Q: The target is the phosphocarrier protein HPr from a Deltaproteobacteria bacterium, a small protein of the bacterial sugar-uptake system. Its sequence is MIVEETFEIVNEKGMHARAAGKVVALAKQFESEIYLIKDGNAVDAKSILEMMTLAAAKGSKVTVRAEGRDAQTAVAAIGAVIEDKFGEEA
The starting binder is an antibody Fv with a heavy chain (HC) and a light chain (LC), each numbered sequentially: VH: EVQLVESGGGLVQPGGSLRLSCAASGFTISDYPMHWVRQAPGKGLEWVASIHPNRDLTSYADSVKGRFTISADTSKNTAYLQMNSLRAEDTAVYYCARPLYYERTVSGGGTRRAYWGQGTLVTVSS VL: DIQMTQSPSSLSASVGDRVTITCRASQSEFASIAWYQQKPGKAPKLLIYSVYNLLSGVPSRFSGSRSGTDFTLTISSLQPEDFATYYCQQLNYIILIATFGQGTKVEIK

In silico complex, binder last:
Amino acid sequence: MIVEETFEIVNEKGMHARAAGKVVALAKQFESEIYLIKDGNAVDAKSILEMMTLAAAKGSKVTVRAEGRDAQTAVAAIGAVIEDKFGEEA
Amino acid sequence: EVQLVESGGGLVQPGGSLRLSCAASGFTISDYPMHWVRQAPGKGLEWVASIHPNRDLTSYADSVKGRFTISADTSKNTAYLQMNSLRAEDTAVYYCARPLYYERTVSGGGTRRAYWGQGTLVTVSS
Amino acid sequence: DIQMTQSPSSLSASVGDRVTITCRASQSEFASIAWYQQKPGKAPKLLIYSVYNLLSGVPSRFSGSRSGTDFTLTISSLQPEDFATYYCQQLNYIILIATFGQGTKVEIK
């Protein structure tokens, strides 16, 4: 199963190191292969080094793609973290 | 069209058993978590149990552990709640729900939907 | 052990009033916060998901916010159709444990 959904980065700081770390920690809980895609560039959501290269500022559109048996839940979980501003108040 | 239809509620004596069913249509239940949530008359919502078949995951509220068993039959696209050793405090309307997930509309684009059944009443009384 | 403490348990307000309802979550790692509305005899209706986000079709007078582990539902100008009971919910998306707050009954004078 392949699941894709596109999210907007809505927190002030965007996908900075702490935000990327949250996504990586969450993505590792799922068996699916998971990628974040911005401007045609895909990074492994389970790799902190690749995630740090994504450069997703506030207002950026990022597609979360997962492939595997738990892909629906993986995309939903990562989407919720993005939509809740990675737990940031702003 | 997504639908969830509960059945199996009724009147039962304390210590008895019932099996609730949640028939799903419009999606494959093995791909999503499914929840049972109950509401005693005049009371608030209480989560009871969850299942995610593709993750081999079940979870239970402390109030029902050891007495209730959640399961799914993917060939029938149906979730079940087996309720044993029923008590008067288990009297409630029981809802099944699929929590919020992303769906594409027929016209394209993604949207978010949560689905709840109509509920089925379980009454535990002498 | 996830706990949701919701307050107040009930309130009365007039049409046009600003209403706030608060939930405190214990620790909420990998969890999402939602707000539900329920009218008598009906299943709960999701209003807000992921703390801030209005479900499609929900009026813009509803909003969600957070401060630390305190989460707030605000109705900016109460309408007669907003008479209902409101619940916060925390769902852990790894272990799928859900917890509802105790509910807040909003009565309109």
How does it sit on the target?

A: Every structure and every verdict here is computed from a modelled interface, not measured. In the model, HC covers the target's Gln72-Thr73-Ala76 stretch: HC Tyr101 packs there and hydrogen-bonds to Thr73. HC Asn54 holds target Arg69, and HC Arg112 pairs with target Glu83. On LC, Phe30 packs against target Ala25 and Leu26, while Tyr52 lies on Asp84 and Lys85 and hydrogen-bonds to the backbone of Glu88. Each variant changes the running best, which is replaced only when a variant is predicted to bind better.

Q: Take three changes together: HC proline 53 to alanine, HC arginine 104 to isoleucine and LC tyrosine 52 to threonine. Is this a worse binder than the running best?

A: Yes, it is predicted to bind far worse, so the start stays. LC Tyr52 loses its contacts with target Asp84, Lys85 and Glu88, and Thr52 makes none. HC Ile104 packs on target Val3 and Gln72, but HC Tyr101 loses its hydrogen bond to Thr73. The small threonine probably cannot cover what tyrosine covered, though the three changes can't be separated.

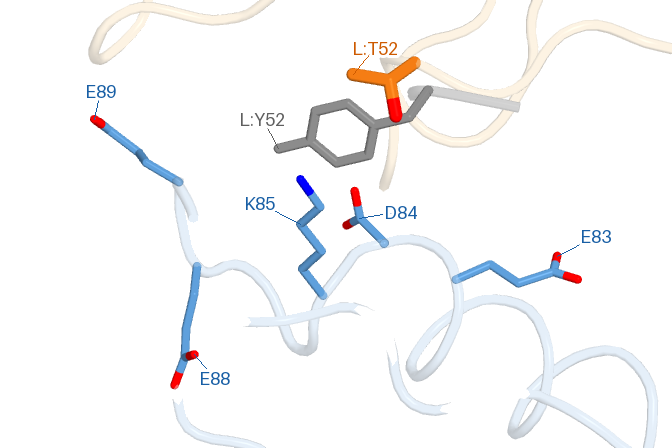
Close-up of LC tyrosine 52 to threonine, with the old side chain gray, the new one orange, and target Glu83, Asp84, Lys85, Glu88 and Glu89 blue. Here and below, any dashes link polar atoms that lie close in one sampled model; a bond that most other predictions lack is treated as absent in the text.

Q: How would binding shift if the binder took on LC tyrosine 52 to isoleucine alone?

A: It would likely weaken, by a large predicted margin, and the running best is unchanged. Ile52 keeps none of tyrosine's contacts with target Asp84, Lys85 and Glu88. Isoleucine has no polar group to replace the lost hydrogen bond, which probably matters beside such charged residues. HC Arg112 gains a salt bridge with target Glu5, but that doesn't rescue the variant.

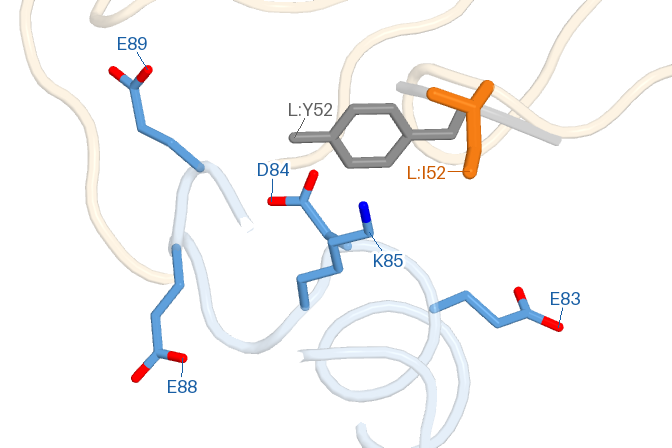
Close-up of LC tyrosine 52 to isoleucine, with target Glu83, Asp84, Lys85, Glu88 and Glu89.

Q: Do HC tyrosine 101 to threonine, LC phenylalanine 30 to leucine and LC tyrosine 52 to glutamate, made together, weaken the interaction?

A: Yes, the prediction is a far weaker interaction, and the running best stands. The model doesn't place this variant reliably, so its new contacts can't explain the result. What is at stake is clear: two aromatic contacts on the target's helices, plus Tyr52. Glutamate at 52 would also bring negative charge towards target Asp84 and Glu88, a plausible but unproven handicap.

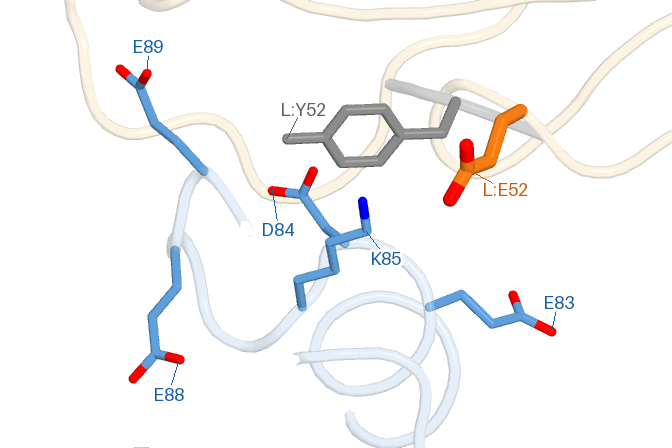
Close-up of LC tyrosine 52 to glutamate, with target Glu83, Asp84, Lys85, Glu88 and Glu89.

Q: Quick sanity check on HC asparagine 54 to arginine: gain, loss, or wash?

A: Loss, by the prediction, and a plain one; the running best stays. Asn54 packs on target Arg69 and hydrogen-bonds to both its side chain and its backbone. Arg54 hardly meets it. Two positively charged side chains facing each other probably repel.

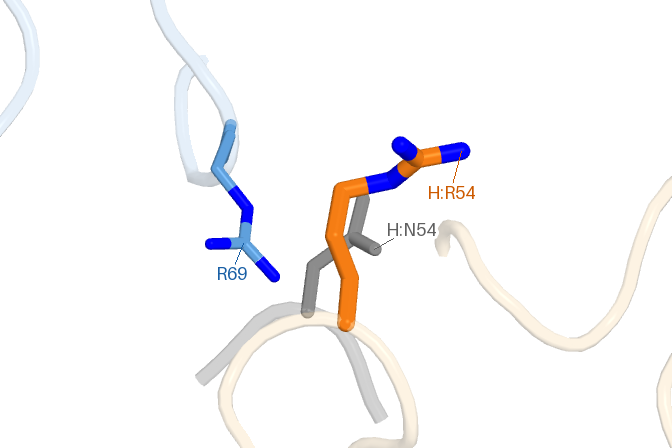
Close-up of HC asparagine 54 to arginine, with target Arg69.

Q: Would HC histidine 52 to glutamate hurt the binder's grip on the target?

A: No, it is predicted to improve it, so HC Glu52 is carried forward. Glu52 keeps the hydrogen bond to target Thr73 but not histidine's packing. Around it, HC Asp56 gains a salt bridge with target Arg69, while HC Asn54 loses its contacts there. HC Arg104 also reaches the backbone of target Glu4. Added negative charge near Arg69 may help, though the rearrangement is too broad to be sure.

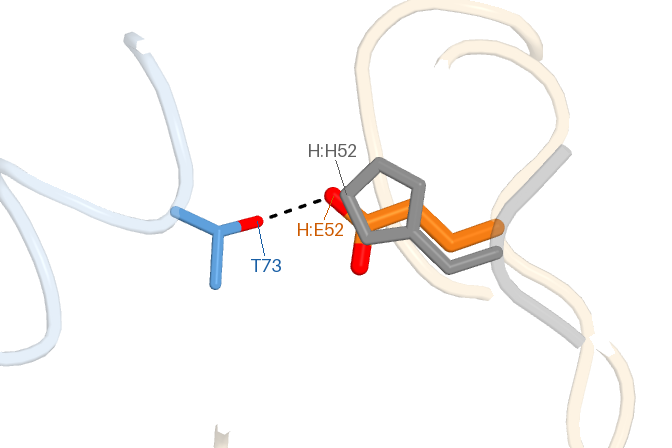
Close-up of HC histidine 52 to glutamate, with target Thr73.

Q: Could you give your best estimate of whether HC glycine 109 to threonine strengthens, weakens or preserves binding?

A: Preserves it, by this computed estimate, and the running best keeps Gly109. Neither glycine nor threonine makes a steady contact with the target here, which fits the flat result. HC Arg112 loses its packing on target Glu83, apparently at little cost.

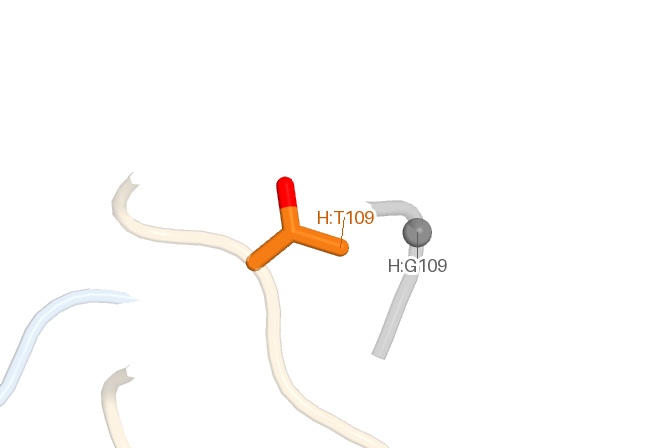
Close-up of HC glycine 109 to threonine, with the old binder laid onto the new pose and no target residue near enough to draw.

Q: Now HC arginine 104 to asparagine, LC phenylalanine 30 to tryptophan and LC isoleucine 94 to threonine together. Is this a worse binder than the running best?

A: Yes, it is predicted to bind worse, and the running best stays. HC Arg104 gives up a salt bridge with target Glu5 and a hydrogen bond to the backbone of Glu4; Asn104 only brushes Val3. LC Trp30 loses phenylalanine's packing on target Ala25, Leu26 and Gln29. LC Thr94 gains a hydrogen bond to Gln29 but no longer packs on Phe30. The neutral asparagine cannot replace arginine's charge pairing, one likely part of the loss.

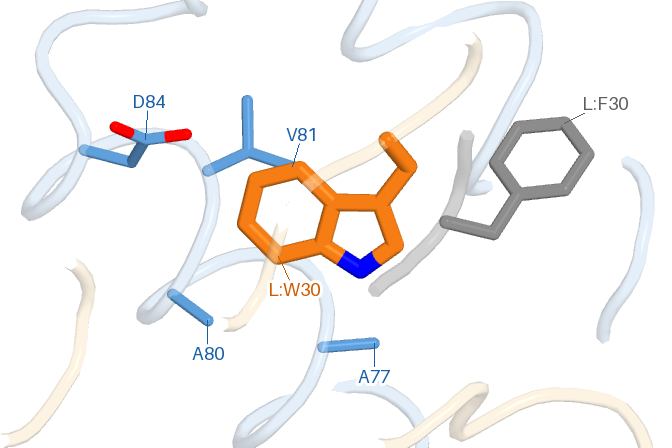
Close-up of LC phenylalanine 30 to tryptophan, with the old binder laid onto the new pose and target Ala77, Ala80, Val81 and Asp84.

Q: How would binding shift with HC glutamate 103 to aspartate, HC glycine 109 to threonine and LC valine 51 to alanine together?

A: It would probably strengthen, according to the prediction, and all three changes join HC Glu52 in the running best. Their direct contacts are slight: Asp103 and Thr109 graze target Glu5, and Ala51 touches Asp84 less than valine did. Elsewhere, HC Tyr102 gains packing on target Ala76 and LC Ser67 on Glu89. The contacts don't show which change helps.

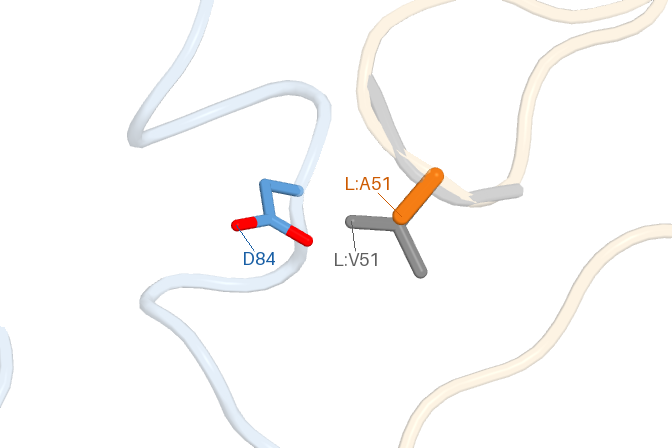
Close-up of LC valine 51 to alanine, with target Asp84.

Q: Does HC tyrosine 101 to leucine weaken the interaction?

A: Yes, it is predicted to weaken it plainly, so Tyr101 stays. Tyrosine packs on target Gln72, Thr73 and Ala76 and hydrogen-bonds to Thr73; leucine only grazes Ala76. Leucine lacks both the aromatic ring and the hydroxyl, a likely reason for the loss.

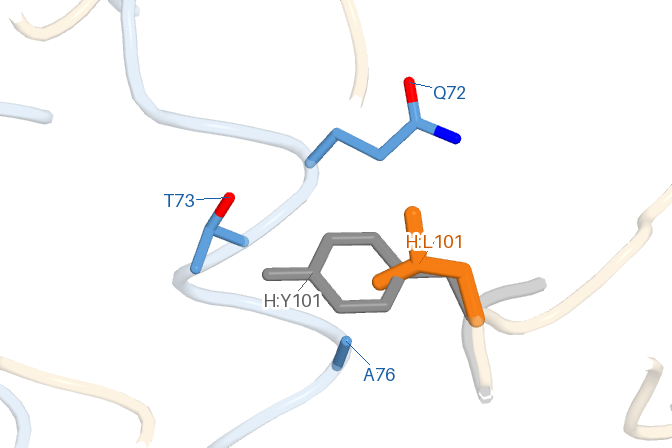
Close-up of HC tyrosine 101 to leucine, with target Gln72, Thr73 and Ala76.

Q: Quick sanity check on HC aspartate 31 to arginine: gain, loss, or wash?

A: Wash, by the prediction, and the running best keeps Asp31. Both side chains pack on target Met1. As Met1's side chain is uncharged, reversing the charge here may matter little. HC Arg112 loses a hydrogen bond to the backbone of Ala76, without a clear penalty.

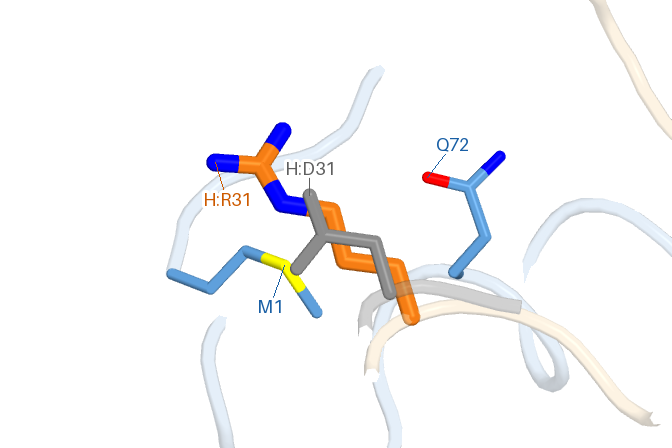
Close-up of HC aspartate 31 to arginine, with target Met1 and Gln72.

Q: Would HC glutamate 52 to glycine, HC tyrosine 101 to tryptophan and LC phenylalanine 30 to aspartate together hurt the binder's grip?

A: Yes, binding is predicted to be far weaker, and the running best is kept. HC Gly52 loses the hydrogen bond to target Thr73. HC Trp101 still packs on Thr73 and Ala76, but loses Gln72 and tyrosine's hydrogen bond. LC Asp30 abandons Ala25, Leu26 and Gln29. A charged side chain is probably a poor substitute for an aromatic one on that largely nonpolar patch, but the shares of blame are unknown.

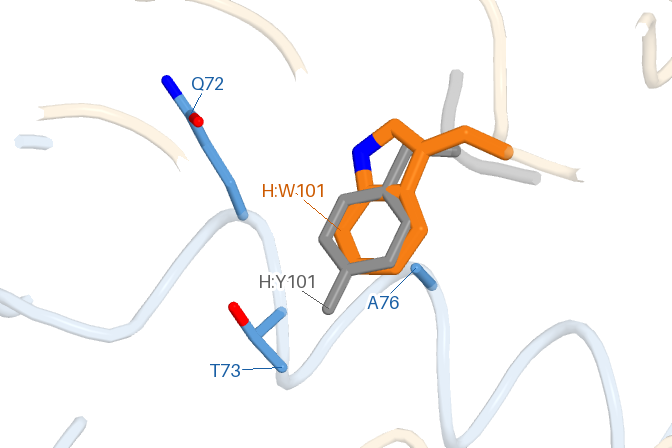
Close-up of HC tyrosine 101 to tryptophan, with target Gln72, Thr73 and Ala76.

Q: What is your best estimate for HC arginine 104 to histidine, LC serine 32 to glutamine and LC serine 50 to arginine together: does binding strengthen, weaken or hold?

A: Weakens, by a large computed margin, leaving the running best in place. LC Arg50 does form a salt bridge with target Glu83, and LC Gln32 packs on Ala80. But the binder shifts: HC Asp56 loses its salt bridge with Arg69, and HC Tyr102 its hydrogen bond to Glu83. The bulkier LC side chains may force that shift, costing more than the new charge pair returns.

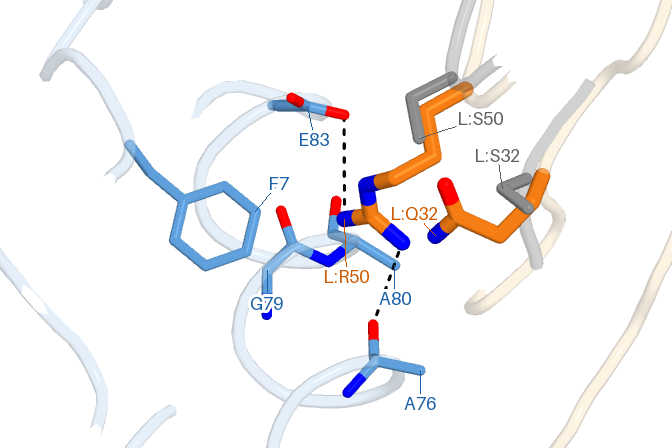
Close-up of LC serine 50 to arginine and LC serine 32 to glutamine, with the old binder laid onto the new pose and target Phe7, Ala76, Gly79, Ala80 and Glu83.

Q: Is the binder worse than the running best after HC aspartate 56 to phenylalanine, LC phenylalanine 30 to leucine and LC asparagine 53 to serine?

A: Yes, it is predicted to be far worse, so none of the three is kept. HC Phe56 cannot form aspartate's salt bridge with target Arg69, a likely contributor. LC Leu30 loses the packing on Ala25, Leu26 and Gln29, and LC Ser53 loses asparagine's hydrogen bond to the backbone of Glu83. The effects aren't separable.

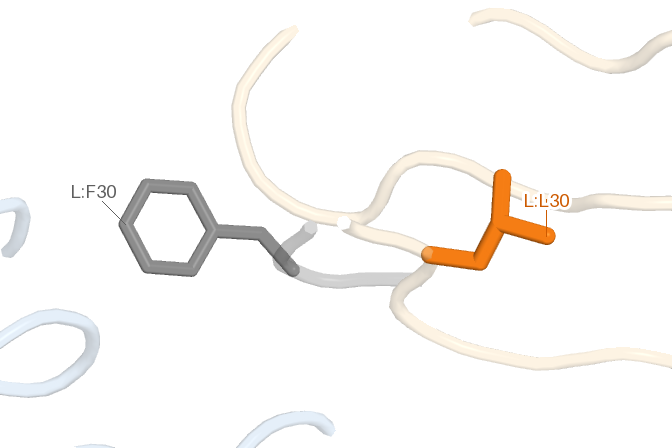
Close-up of LC phenylalanine 30 to leucine, with the old binder laid onto the new pose and no target residue near enough to draw.

Q: How would binding shift with HC aspartate 103 to threonine, HC arginine 112 to glycine and LC serine 50 to tyrosine?

A: It would likely weaken, with a large predicted drop, and the running best stays. HC Gly112 has no side chain to keep arginine's salt bridge with target Glu83 or its packing on Ala80, probably a real cost. LC Tyr50 packs on Ala80, Glu83 and Asp84 but loses serine's hydrogen bond to Glu83.

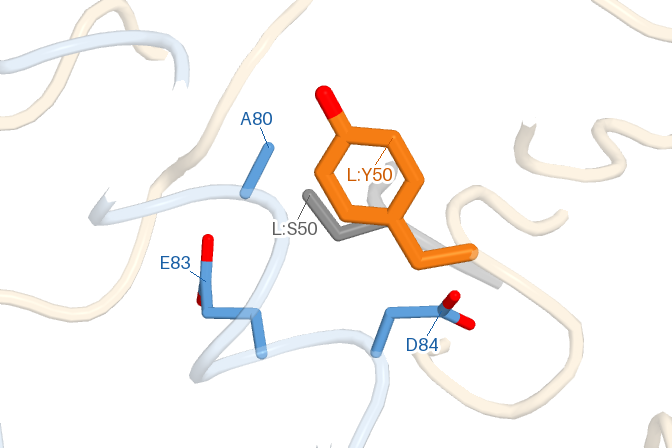
Close-up of LC serine 50 to tyrosine, with target Ala80, Glu83 and Asp84.

Q: Do HC valine 106 to glutamine, HC threonine 109 to proline and LC tyrosine 93 to aspartate together weaken the interaction?

A: Yes, the predicted interaction is far weaker, and the running best holds. The variant's placement is unreliable, so its contacts explain nothing directly. In the running best, LC Tyr93 packs on target Thr73, Ala76, Ala77 and Ala80, whereas HC Val106 makes no steady contact. Losing that aromatic packing is a plausible cause.

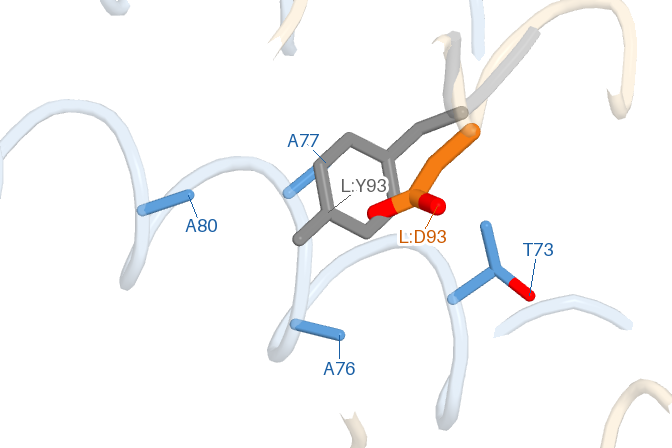
Close-up of LC tyrosine 93 to aspartate, with the variant laid onto the earlier design's pose and target Thr73, Ala76, Ala77 and Ala80.

Q: Which design finishes best?

A: The one with HC Glu52, HC Asp103, HC Thr109 and LC Ala51, predicted to bind far better than the start. Its sequence is VH: EVQLVESGGGLVQPGGSLRLSCAASGFTISDYPMHWVRQAPGKGLEWVASIEPNRDLTSYADSVKGRFTISADTSKNTAYLQMNSLRAEDTAVYYCARPLYYDRTVSGTGTRRAYWGQGTLVTVSS VL: DIQMTQSPSSLSASVGDRVTITCRASQSEFASIAWYQQKPGKAPKLLIYSAYNLLSGVPSRFSGSRSGTDFTLTISSLQPEDFATYYCQQLNYIILIATFGQGTKVEIK

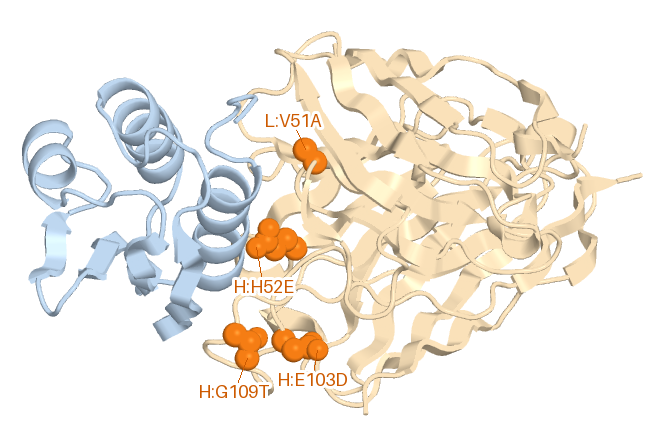
The whole final complex, target pale blue and binder pale orange, with the side chains that differ from the start as orange spheres.

Q: What does this target want from a binder?

A: The predictions favor aromatic side chains over the helices. HC Tyr101 suits Gln72, Thr73 and Ala76, and leucine alone is worse there. LC Tyr52 is the clearest anchor, since isoleucine alone costs a great deal. LC Phe30 and Tyr93 look valuable too, but their replacements were only tested alongside other changes.

Charge should complement the target. Near Arg69, the predictions favor acidic HC Asp56 and disfavor arginine at HC 54; HC Glu52, hydrogen-bonded to Thr73, also helps. Near Glu83, HC Arg112 looks useful, again without an isolated test. Yet a new charge pair is no guarantee, as LC Arg50 shows, and small LC Ser50 remains the safer choice. HC 31 tolerates a charge reversal, and HC 109 accepts threonine. Above all, avoid trading a side chain that both packs and hydrogen-bonds for one that does neither.